Client: How does a small helical binder grip a site that mixes aromatic rings with charged and polar groups? The target is a WYL domain-containing protein from Prochlorothrix hollandica, or possibly one domain of it.

Target sequence: MDTLEVELLLQGSLAFRYRSKGNQDLSVVWDEHQPIKRVIRRTHSLFWLFREVRAYGLDCYIGGPSLVRDRFVAETRSLLAQYESTEVEI

Starting minibinder, 69 residues: SGEMSKDEREMLKEPIRFFKKFASSRNVKNLEILLSALKALRDDPEFSKKFKKEIQKLIKKVEEFLAQQ

Folding the sequences together gives this model.
């Protein structure tokens, strides 16, 4: 599997807590204008990347490439749709 | 154990830098974003008591600045 370079935008306390993951984090720098940390991640596995991104919750946004972000959105929509098909209401 | 770790000391530098930058430019929106992040850092049980005390001092400075705006 070829590698991809993915941009992650980190906010909130995650921006301050986040430390480089070593060689796979090609860049970890603060945004010039906002308290947002920009990470360029070289990844060979979208499965592991998305697992990490989900763990960060709303504090992590996939900035690009758009193909990667769109796949994450599609997978998230599929998960949401699975639960919304439940017939039971509280 | 009661001292801030090297990582905590380095981590503390960035919120201070952002406070100085946003205060000098009177960027209220970014100061409010910073304030929210600082409160989350203060409430994180993984950090030492001394680190949390320093974060609380910075929270007060941000709040005092915002009150003047």
């Amino acid at each position: 599997m070829d590698t991809l370079e993915v941009e992650l935008l980190l906010q909130g306390s995650l921006a301050f807590r986040y430390r480089s993951k070593g060689n796979q984090d090609l860049s970890v720098v603060w945004d010039e204008h906002q308290p947002i940390k920009r990470v360029i991640r070289r990844t060979h596995s979208l499965f592991w990347l998305f697992r990490e991104v989900r763990a960060y919750g709303l504090d992590c946004y996939i900035g690009g490439p758009s193909l990667v972000r769109d796949r994450f959105v599609a997978e998230t929509r599929s998960l949401l749709a699975q639960y919304e098909s439940t017939e039971v209401e509280i | 154990s009661g001292e801030m770790s090297k990582d905590e000391r380095e981590m503390l530098k960035e919120p201070i830098r952002f406070f100085k930058k946003f205060a000098s430019s009177r960027n209220v929106k970014n100061l409010e974003i910073l304030l929210s992040a600082l409160k989350a850092l203060r409430d994180d049980p993984e950090f030492s008591k001394k680190f949390k005390k320093e974060i609380q001092k910075l929270i007060k400075k941000v709040e005092e600045f915002l009150a003047q705006q």

Consultant: It has to shield nonpolar surface while leaving polar groups a partner or access to water. The target presents Ser13, Phe16 and Arg17 in a helix, Trp30 on a strand, and loops bearing Gly12, Arg19 and Glu32 through Pro35. The binder meets them with two helices and a following loop. All structures and binding effects here are predictions, so they may be mistaken.

Client: With the starting design as the baseline, what comes of proline 15 to alanine in helix 1, plus leucine 41 to phenylalanine in helix 2?

Consultant: The predicted effect is negative. Binder Pro15 rests against target Phe16, which the smaller Ala15 only grazes. Binder Phe41 keeps leucine's contacts with target Ser13 and Phe16. Thinner packing at 15 or extra bulk at 41 could be responsible.

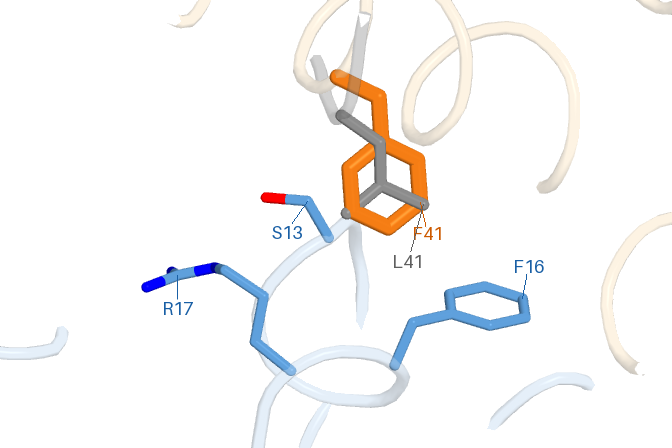
Leucine 41 to phenylalanine, with the old side chain gray, the new one orange, and target Ser13, Phe16 and Arg17 blue. In every panel, a dashed line is a polar contact in that particular model; some don't hold up in repeat predictions, and the text doesn't count them.

Client: What about glutamate 14 to arginine and lysine 21 to glutamine, both in helix 1, with leucine 41 to phenylalanine?

Consultant: This mutant is a poorer predicted binder. Binder Arg14 still lies against target Phe16 and Trp30, Gln21 retains the hydrogen bond to the target's Glu32 backbone, and Phe41 keeps leucine's partners. However, binder Met11 loses contact with target Phe16, a loss that can't be traced to any one mutation.

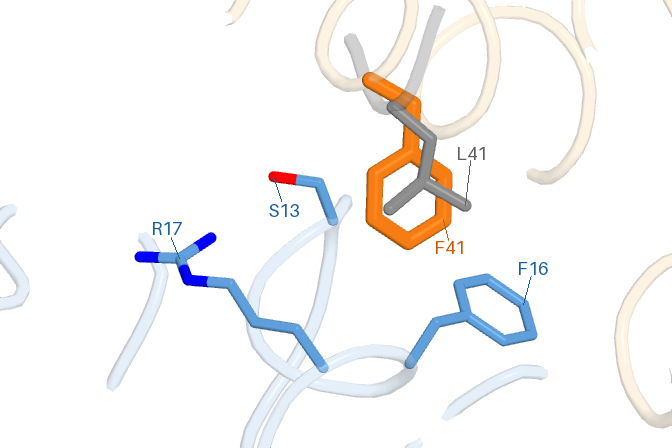
Leucine 41 to phenylalanine, beside target Ser13, Phe16 and Arg17.

Client: And phenylalanine 18 to tyrosine with phenylalanine 22 to glutamate, along helix 1?

Consultant: The pair is computed to be unfavorable. Binder Tyr18 keeps target Phe16 and Pro35 but loses Trp30, and Glu22 gives up the old ring's packing against target Gln34 and Pro35. Binder Glu14 trades target Phe16 for a salt bridge to target Lys37, which apparently doesn't repay the lost nonpolar contact.

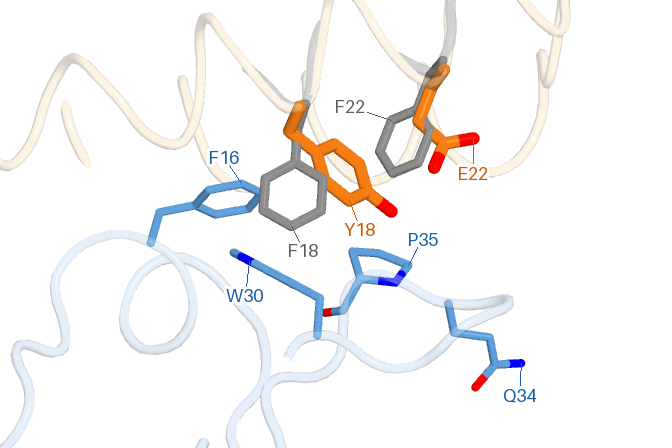
Phenylalanine 18 to tyrosine and phenylalanine 22 to glutamate, with the old binder overlaid on the new pose near target Phe16, Trp30, Gln34 and Pro35.

Client: How does leucine 41 to isoleucine fare alone?

Consultant: It is predicted to be harmful. Both side chains touch target Ser13 and Phe16, so the contacts don't explain it. Isoleucine branches closer to the backbone, which may suit this helical position less well.

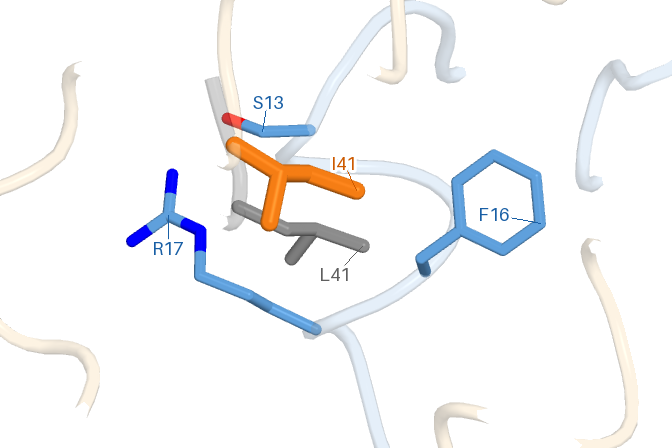
Leucine 41 to isoleucine, with target Ser13, Phe16 and Arg17.

Client: Suppose a mutant combines glutamate 14 to arginine, phenylalanine 22 to glutamine and leucine 41 to phenylalanine.

Consultant: It is far less likely to bind, by the model. No reliable bound arrangement emerges, so its contacts are unknown. The mutations at 14 and 41 also occur in a less damaged mutant, suggesting that taking the ring away from target Gln34 and Pro35 adds to the harm.

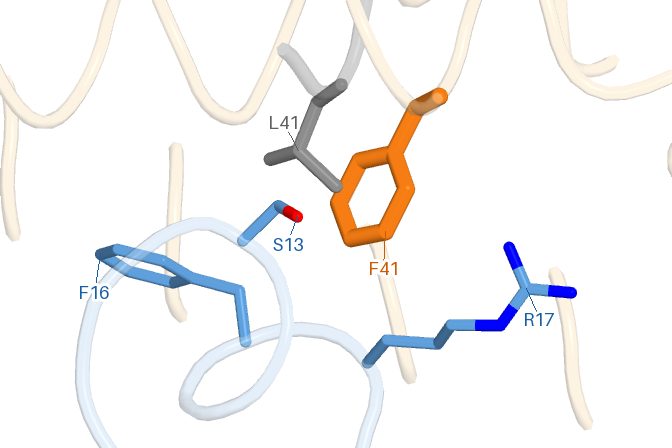
Leucine 41 to phenylalanine, shown with target Ser13, Phe16 and Arg17.

Client: What about the binder's arginine 17 to lysine in helix 1, with asparagine 30 to glutamate in helix 2?

Consultant: That makes a poorer predicted binder. Binder Arg17 only brushes target Trp30, and Lys17 has no lasting partner. Binder Asn30 hydrogen-bonds to the target's His33 backbone, whereas Glu30 bonds to target Gln34. The shorter, neutral amide may fit this loop better, though neither mutation is isolated.

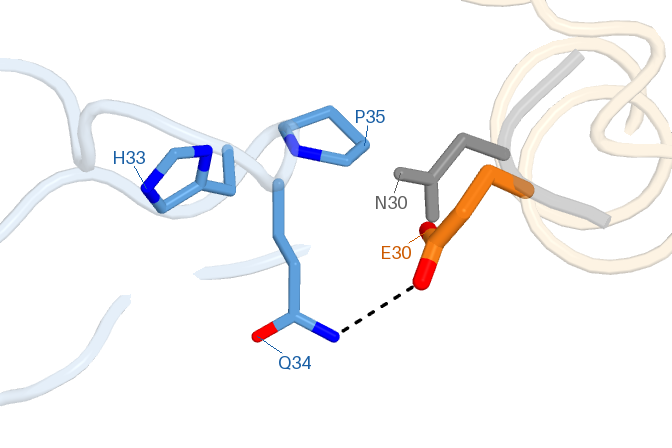
Asparagine 30 to glutamate, beside target His33, Gln34 and Pro35.

Client: Take alanine 37 to glycine and alanine 40 to leucine in helix 2, plus aspartate 44 to histidine in the loop.

Consultant: The predicted effect is strongly negative, and the binder can't be placed with confidence. In the baseline, binder Ala37 nestles against target Gly12 and Phe16, Ala40 skims target Ser13, and Asp44 forms a salt bridge with target Arg17. This mutant alters the close fit and removes that negative charge at once.

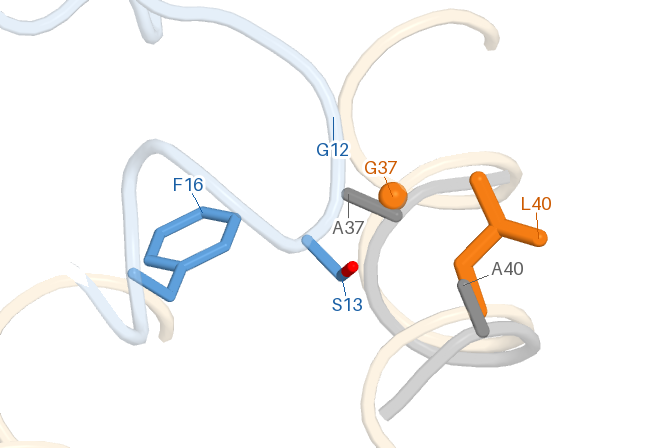
Alanine 37 to glycine and alanine 40 to leucine, near target Gly12, Ser13 and Phe16.

Client: And glutamate 14 to lysine, asparagine 30 to aspartate and alanine 37 to leucine?

Consultant: Together they are computed to be very unfavorable, with no dependable complex. Binder Lys14 reverses a charge beside target Phe16 and Trp30, Asp30 lacks the amide that bonds to the target's His33 backbone, and Leu37 needs much more room than alanine. Any of these could contribute.

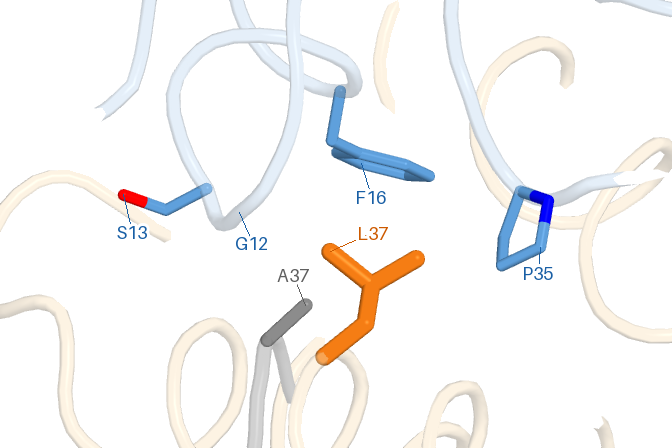
Alanine 37 to leucine, with target Gly12, Ser13, Phe16 and Pro35.

Client: What happens with proline 15 to lysine, alanine 37 to glutamate and alanine 40 to valine?

Consultant: This is a much poorer predicted binder, and its placement is uncertain. Binder positions 15 and 37 both touch target Phe16 in the baseline. Burying charges there would mean stripping away their water, a plausible cost, although Val40 could also matter.

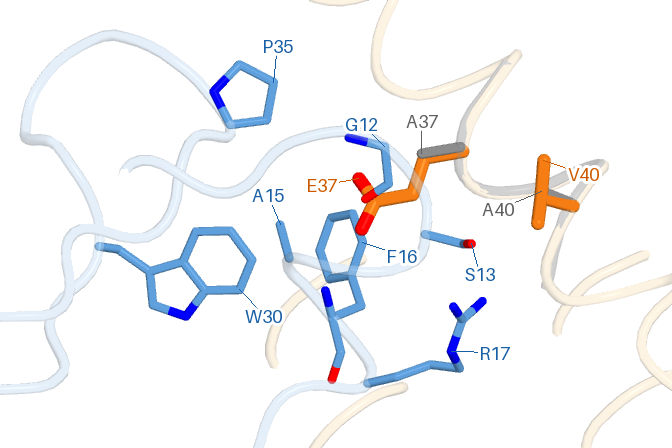
Alanine 37 to glutamate and alanine 40 to valine, overlaid on the earlier design's pose, with target residues including Gly12, Ser13 and Phe16.

Client: What does alanine 37 to glycine do by itself?

Consultant: It is predicted to be very harmful, leaving no trustworthy pose. Glycine removes the methyl group that meets target Gly12 and Phe16, and it makes a helix more flexible. Lost packing, a looser helix or both may explain the result.

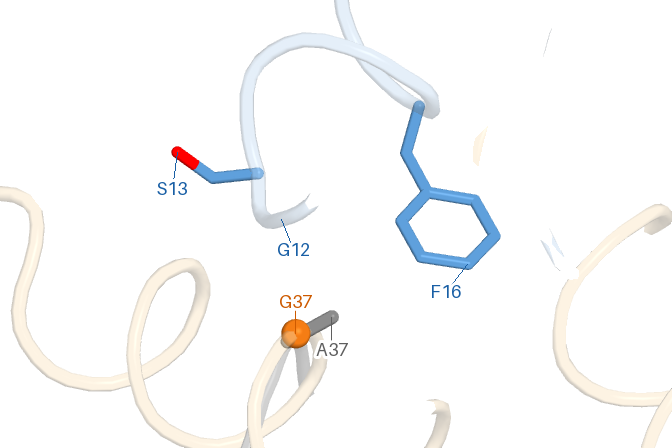
Alanine 37 to glycine, beside target Gly12, Ser13 and Phe16.

Client: And alanine 37 to leucine by itself?

Consultant: The mutant is much less likely to bind, by the model, and again has no convincing position on the target. Since shrinking and enlarging are both costly, the space against target Gly12 and Phe16 appears to be about the size of a methyl group.

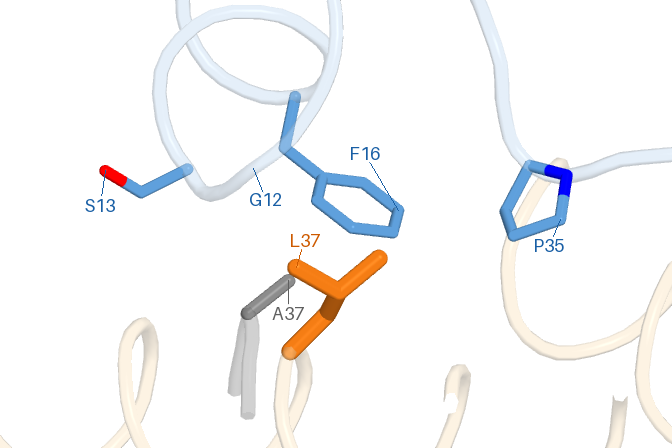
Alanine 37 to leucine, near target Gly12, Ser13, Phe16 and Pro35.

Client: How about the binder's arginine 17 to glutamate?

Consultant: It is predicted to be harmless, with no clear gain, so the baseline stays. The faint contact with target Trp30 disappears. Tolerating a charge reversal suggests that this side chain contributes little to the interface.

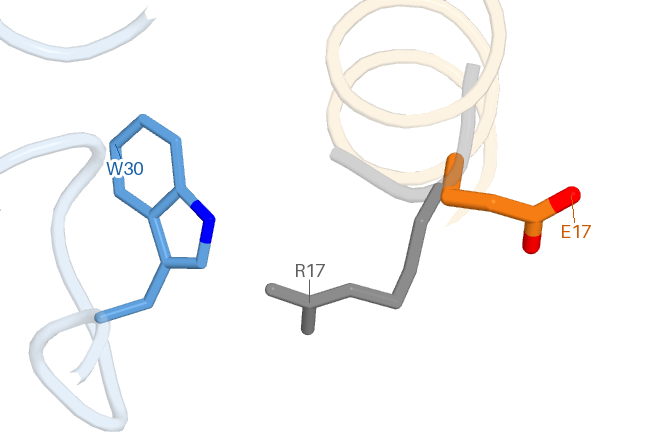
Binder arginine 17 to glutamate, with target Trp30.

Client: What of phenylalanine 22 to tryptophan?

Consultant: The predicted effect is about neutral, and phenylalanine is retained. Binder Trp22 covers the same target residues, Gln34 and Pro35, while binder Phe18 loses its contact with Pro35. Another aromatic seems acceptable here, with no evident reward for size.

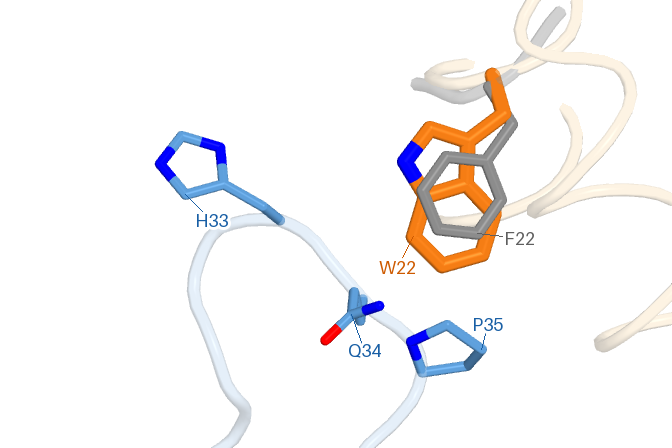
Phenylalanine 22 to tryptophan, beside target His33, Gln34 and Pro35.

Client: And proline 15 to valine?

Consultant: This mutant is a better predicted binder and becomes the baseline. Both residues lean on target Phe16, so the contacts alone don't explain the gain. Valine keeps a compact nonpolar surface, larger than alanine's, and supplies the backbone NH that proline lacks, which may steady helix 1.

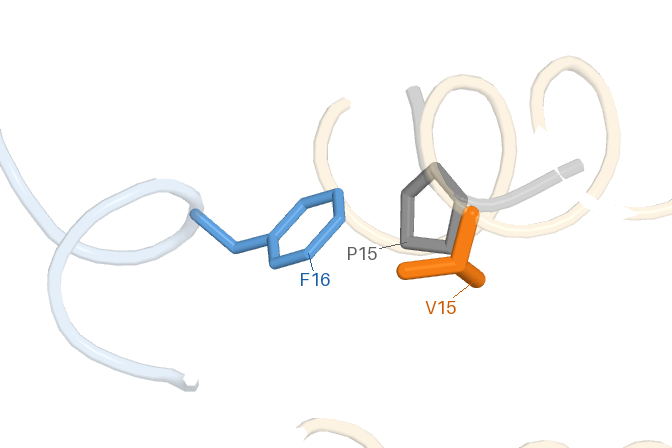
Proline 15 to valine, next to target Phe16.

Client: From there, what about aspartate 7 to glutamate and methionine 11 to alanine, in helix 1?

Consultant: They are computed to be strongly unfavorable. Binder Asp7's salt bridge with target Arg19 gives way to packing and a backbone hydrogen bond. Binder Ala11 still touches target Phe16 but, unlike methionine, misses target Arg17. Binder Glu14, Phe18 and Leu34 all lose Phe16, so the damage may come from loosening the cluster around that ring, despite new contacts with target Ser13 and Gln34.

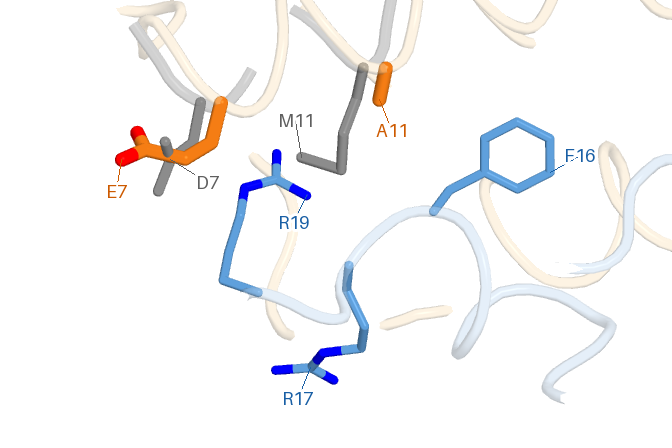
Methionine 11 to alanine and aspartate 7 to glutamate, with target Phe16, Arg17 and Arg19.

Client: Consider methionine 11 to isoleucine, with isoleucine 33 to lysine and serine 36 to glycine in helix 2.

Consultant: The predicted effect is positive, and all three join Val15 in the baseline. Binder Ile11 keeps target Phe16 while dropping target Arg17. Where binder Ile33 only skims target Pro35, Lys33 lies against it and hydrogen-bonds to target Gln34, as suits a hydrocarbon stem with a polar tip. Binder Asn30 also gains contact with Pro35, while position 36 has no steady partner before or after. A closer hold on the loop may explain the gain, but the credit can't be divided.

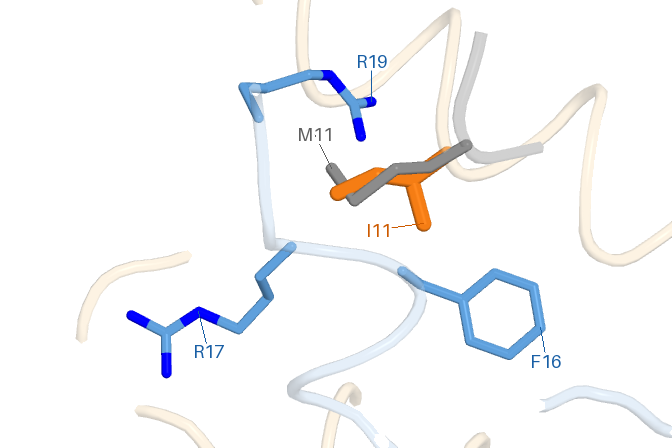
Methionine 11 to isoleucine, near target Phe16, Arg17 and Arg19.

Client: What follows from isoleucine 11 to aspartate with phenylalanine 22 to lysine?

Consultant: The combination is predicted to be very harmful, and no reliable complex results. In the baseline, binder Ile11 covers target Phe16 and binder Phe22 covers target Pro35. Charged groups are probably poor substitutes against those nonpolar rings.

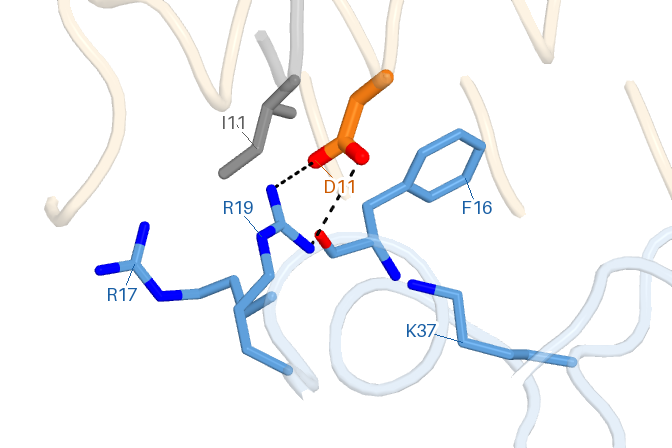
Isoleucine 11 to aspartate, with target Phe16, Arg17, Arg19 and Lys37.

Client: And isoleucine 11 to valine, phenylalanine 18 to tyrosine and, in the loop, glutamate 46 to lysine?

Consultant: By the model, this mutant is far less likely to bind. Binder Val11 keeps target Phe16, and binder Leu41 regains it. Binder Tyr18 retains the old ring's partners, adds target Gln34, and hydrogen-bonds to the target backbone at Asp31 and Gln34. Against that, binder Lys46 forfeits glutamate's salt bridge with target Arg17, Lys33 loses its bond to target Gln34, and Asn30 leaves target Pro35. The losses may outweigh the new hydrogen bonds, which must also compete with water.

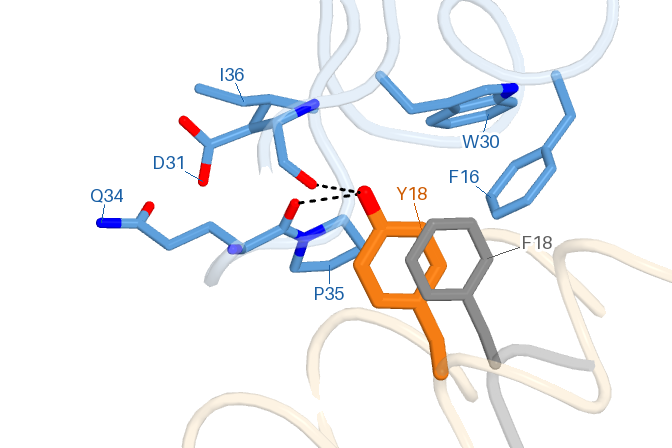
Phenylalanine 18 to tyrosine, among target Phe16, Trp30, Asp31, Gln34 and Pro35.

Client: What about the binder's arginine 17 to asparagine with alanine 40 to glycine?

Consultant: The pair is predicted to be helpful, and both enter the baseline. Binder Asn17 loses arginine's light touch on target Trp30, and Gly40, like alanine, just grazes target Ser13. Binder Leu41 recovers its packing against target Phe16, perhaps through a small shift of the helix. The previous mutant has that contact too, so the explanation is incomplete.

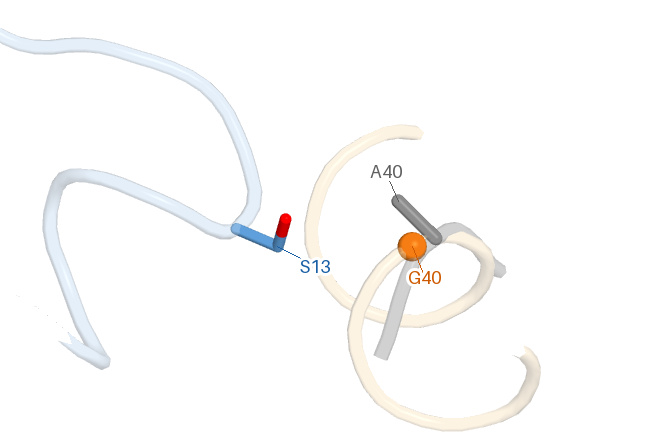
Alanine 40 to glycine, beside target Ser13.

Client: Which design comes out best overall?

Consultant: This latest baseline, a far better predicted binder than the start, with a confidently modelled interface. It carries methionine 11 to isoleucine, proline 15 to valine, arginine 17 to asparagine, isoleucine 33 to lysine, serine 36 to glycine and alanine 40 to glycine.

Final sequence: SGEMSKDEREILKEVINFFKKFASSRNVKNLEKLLGALKGLRDDPEFSKKFKKEIQKLIKKVEEFLAQQ

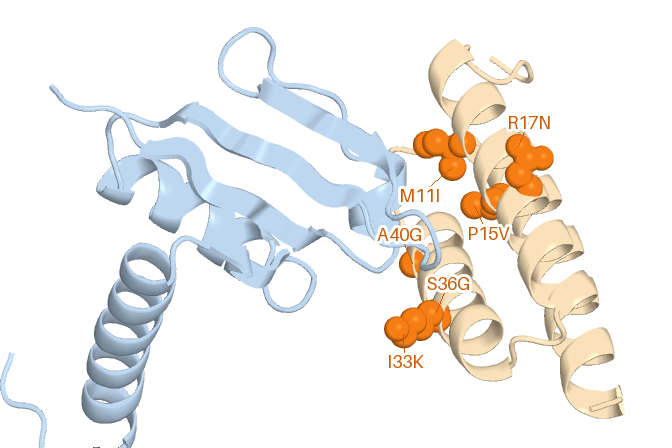
The whole final complex, with the target pale blue, the binder pale orange and the side chains that differ from the start as orange spheres.

Client: So what does this target want from a binder?

Consultant: The predictions favor a closely fitted nonpolar shell around target Phe16, built from binder Ile11, Val15, Phe18, Leu34, Ala37 and Leu41, with Glu14 lying along both that ring and target Trp30. Single mutations give the clearest preferences: valine over proline at 15, alanine over glycine or leucine at 37, and leucine over isoleucine at 41.

At the target's Glu32 to Pro35 loop, they favor phenylalanine at binder position 18, an aromatic at 22, and hydrogen-bonding side chains such as Lys21, Asn30 and Lys33. Target Arg17 is met by binder Asp44 and Phe47, so acidic character in that binder loop looks worth keeping. Binder position 17 appears permissive.

The predictions argue against resizing Ala37 and, less certainly because the mutations come in groups, against charges at binder positions 11, 15 or 22, tyrosine at 18, phenylalanine at 41, and trading nonpolar packing for extra polar contacts.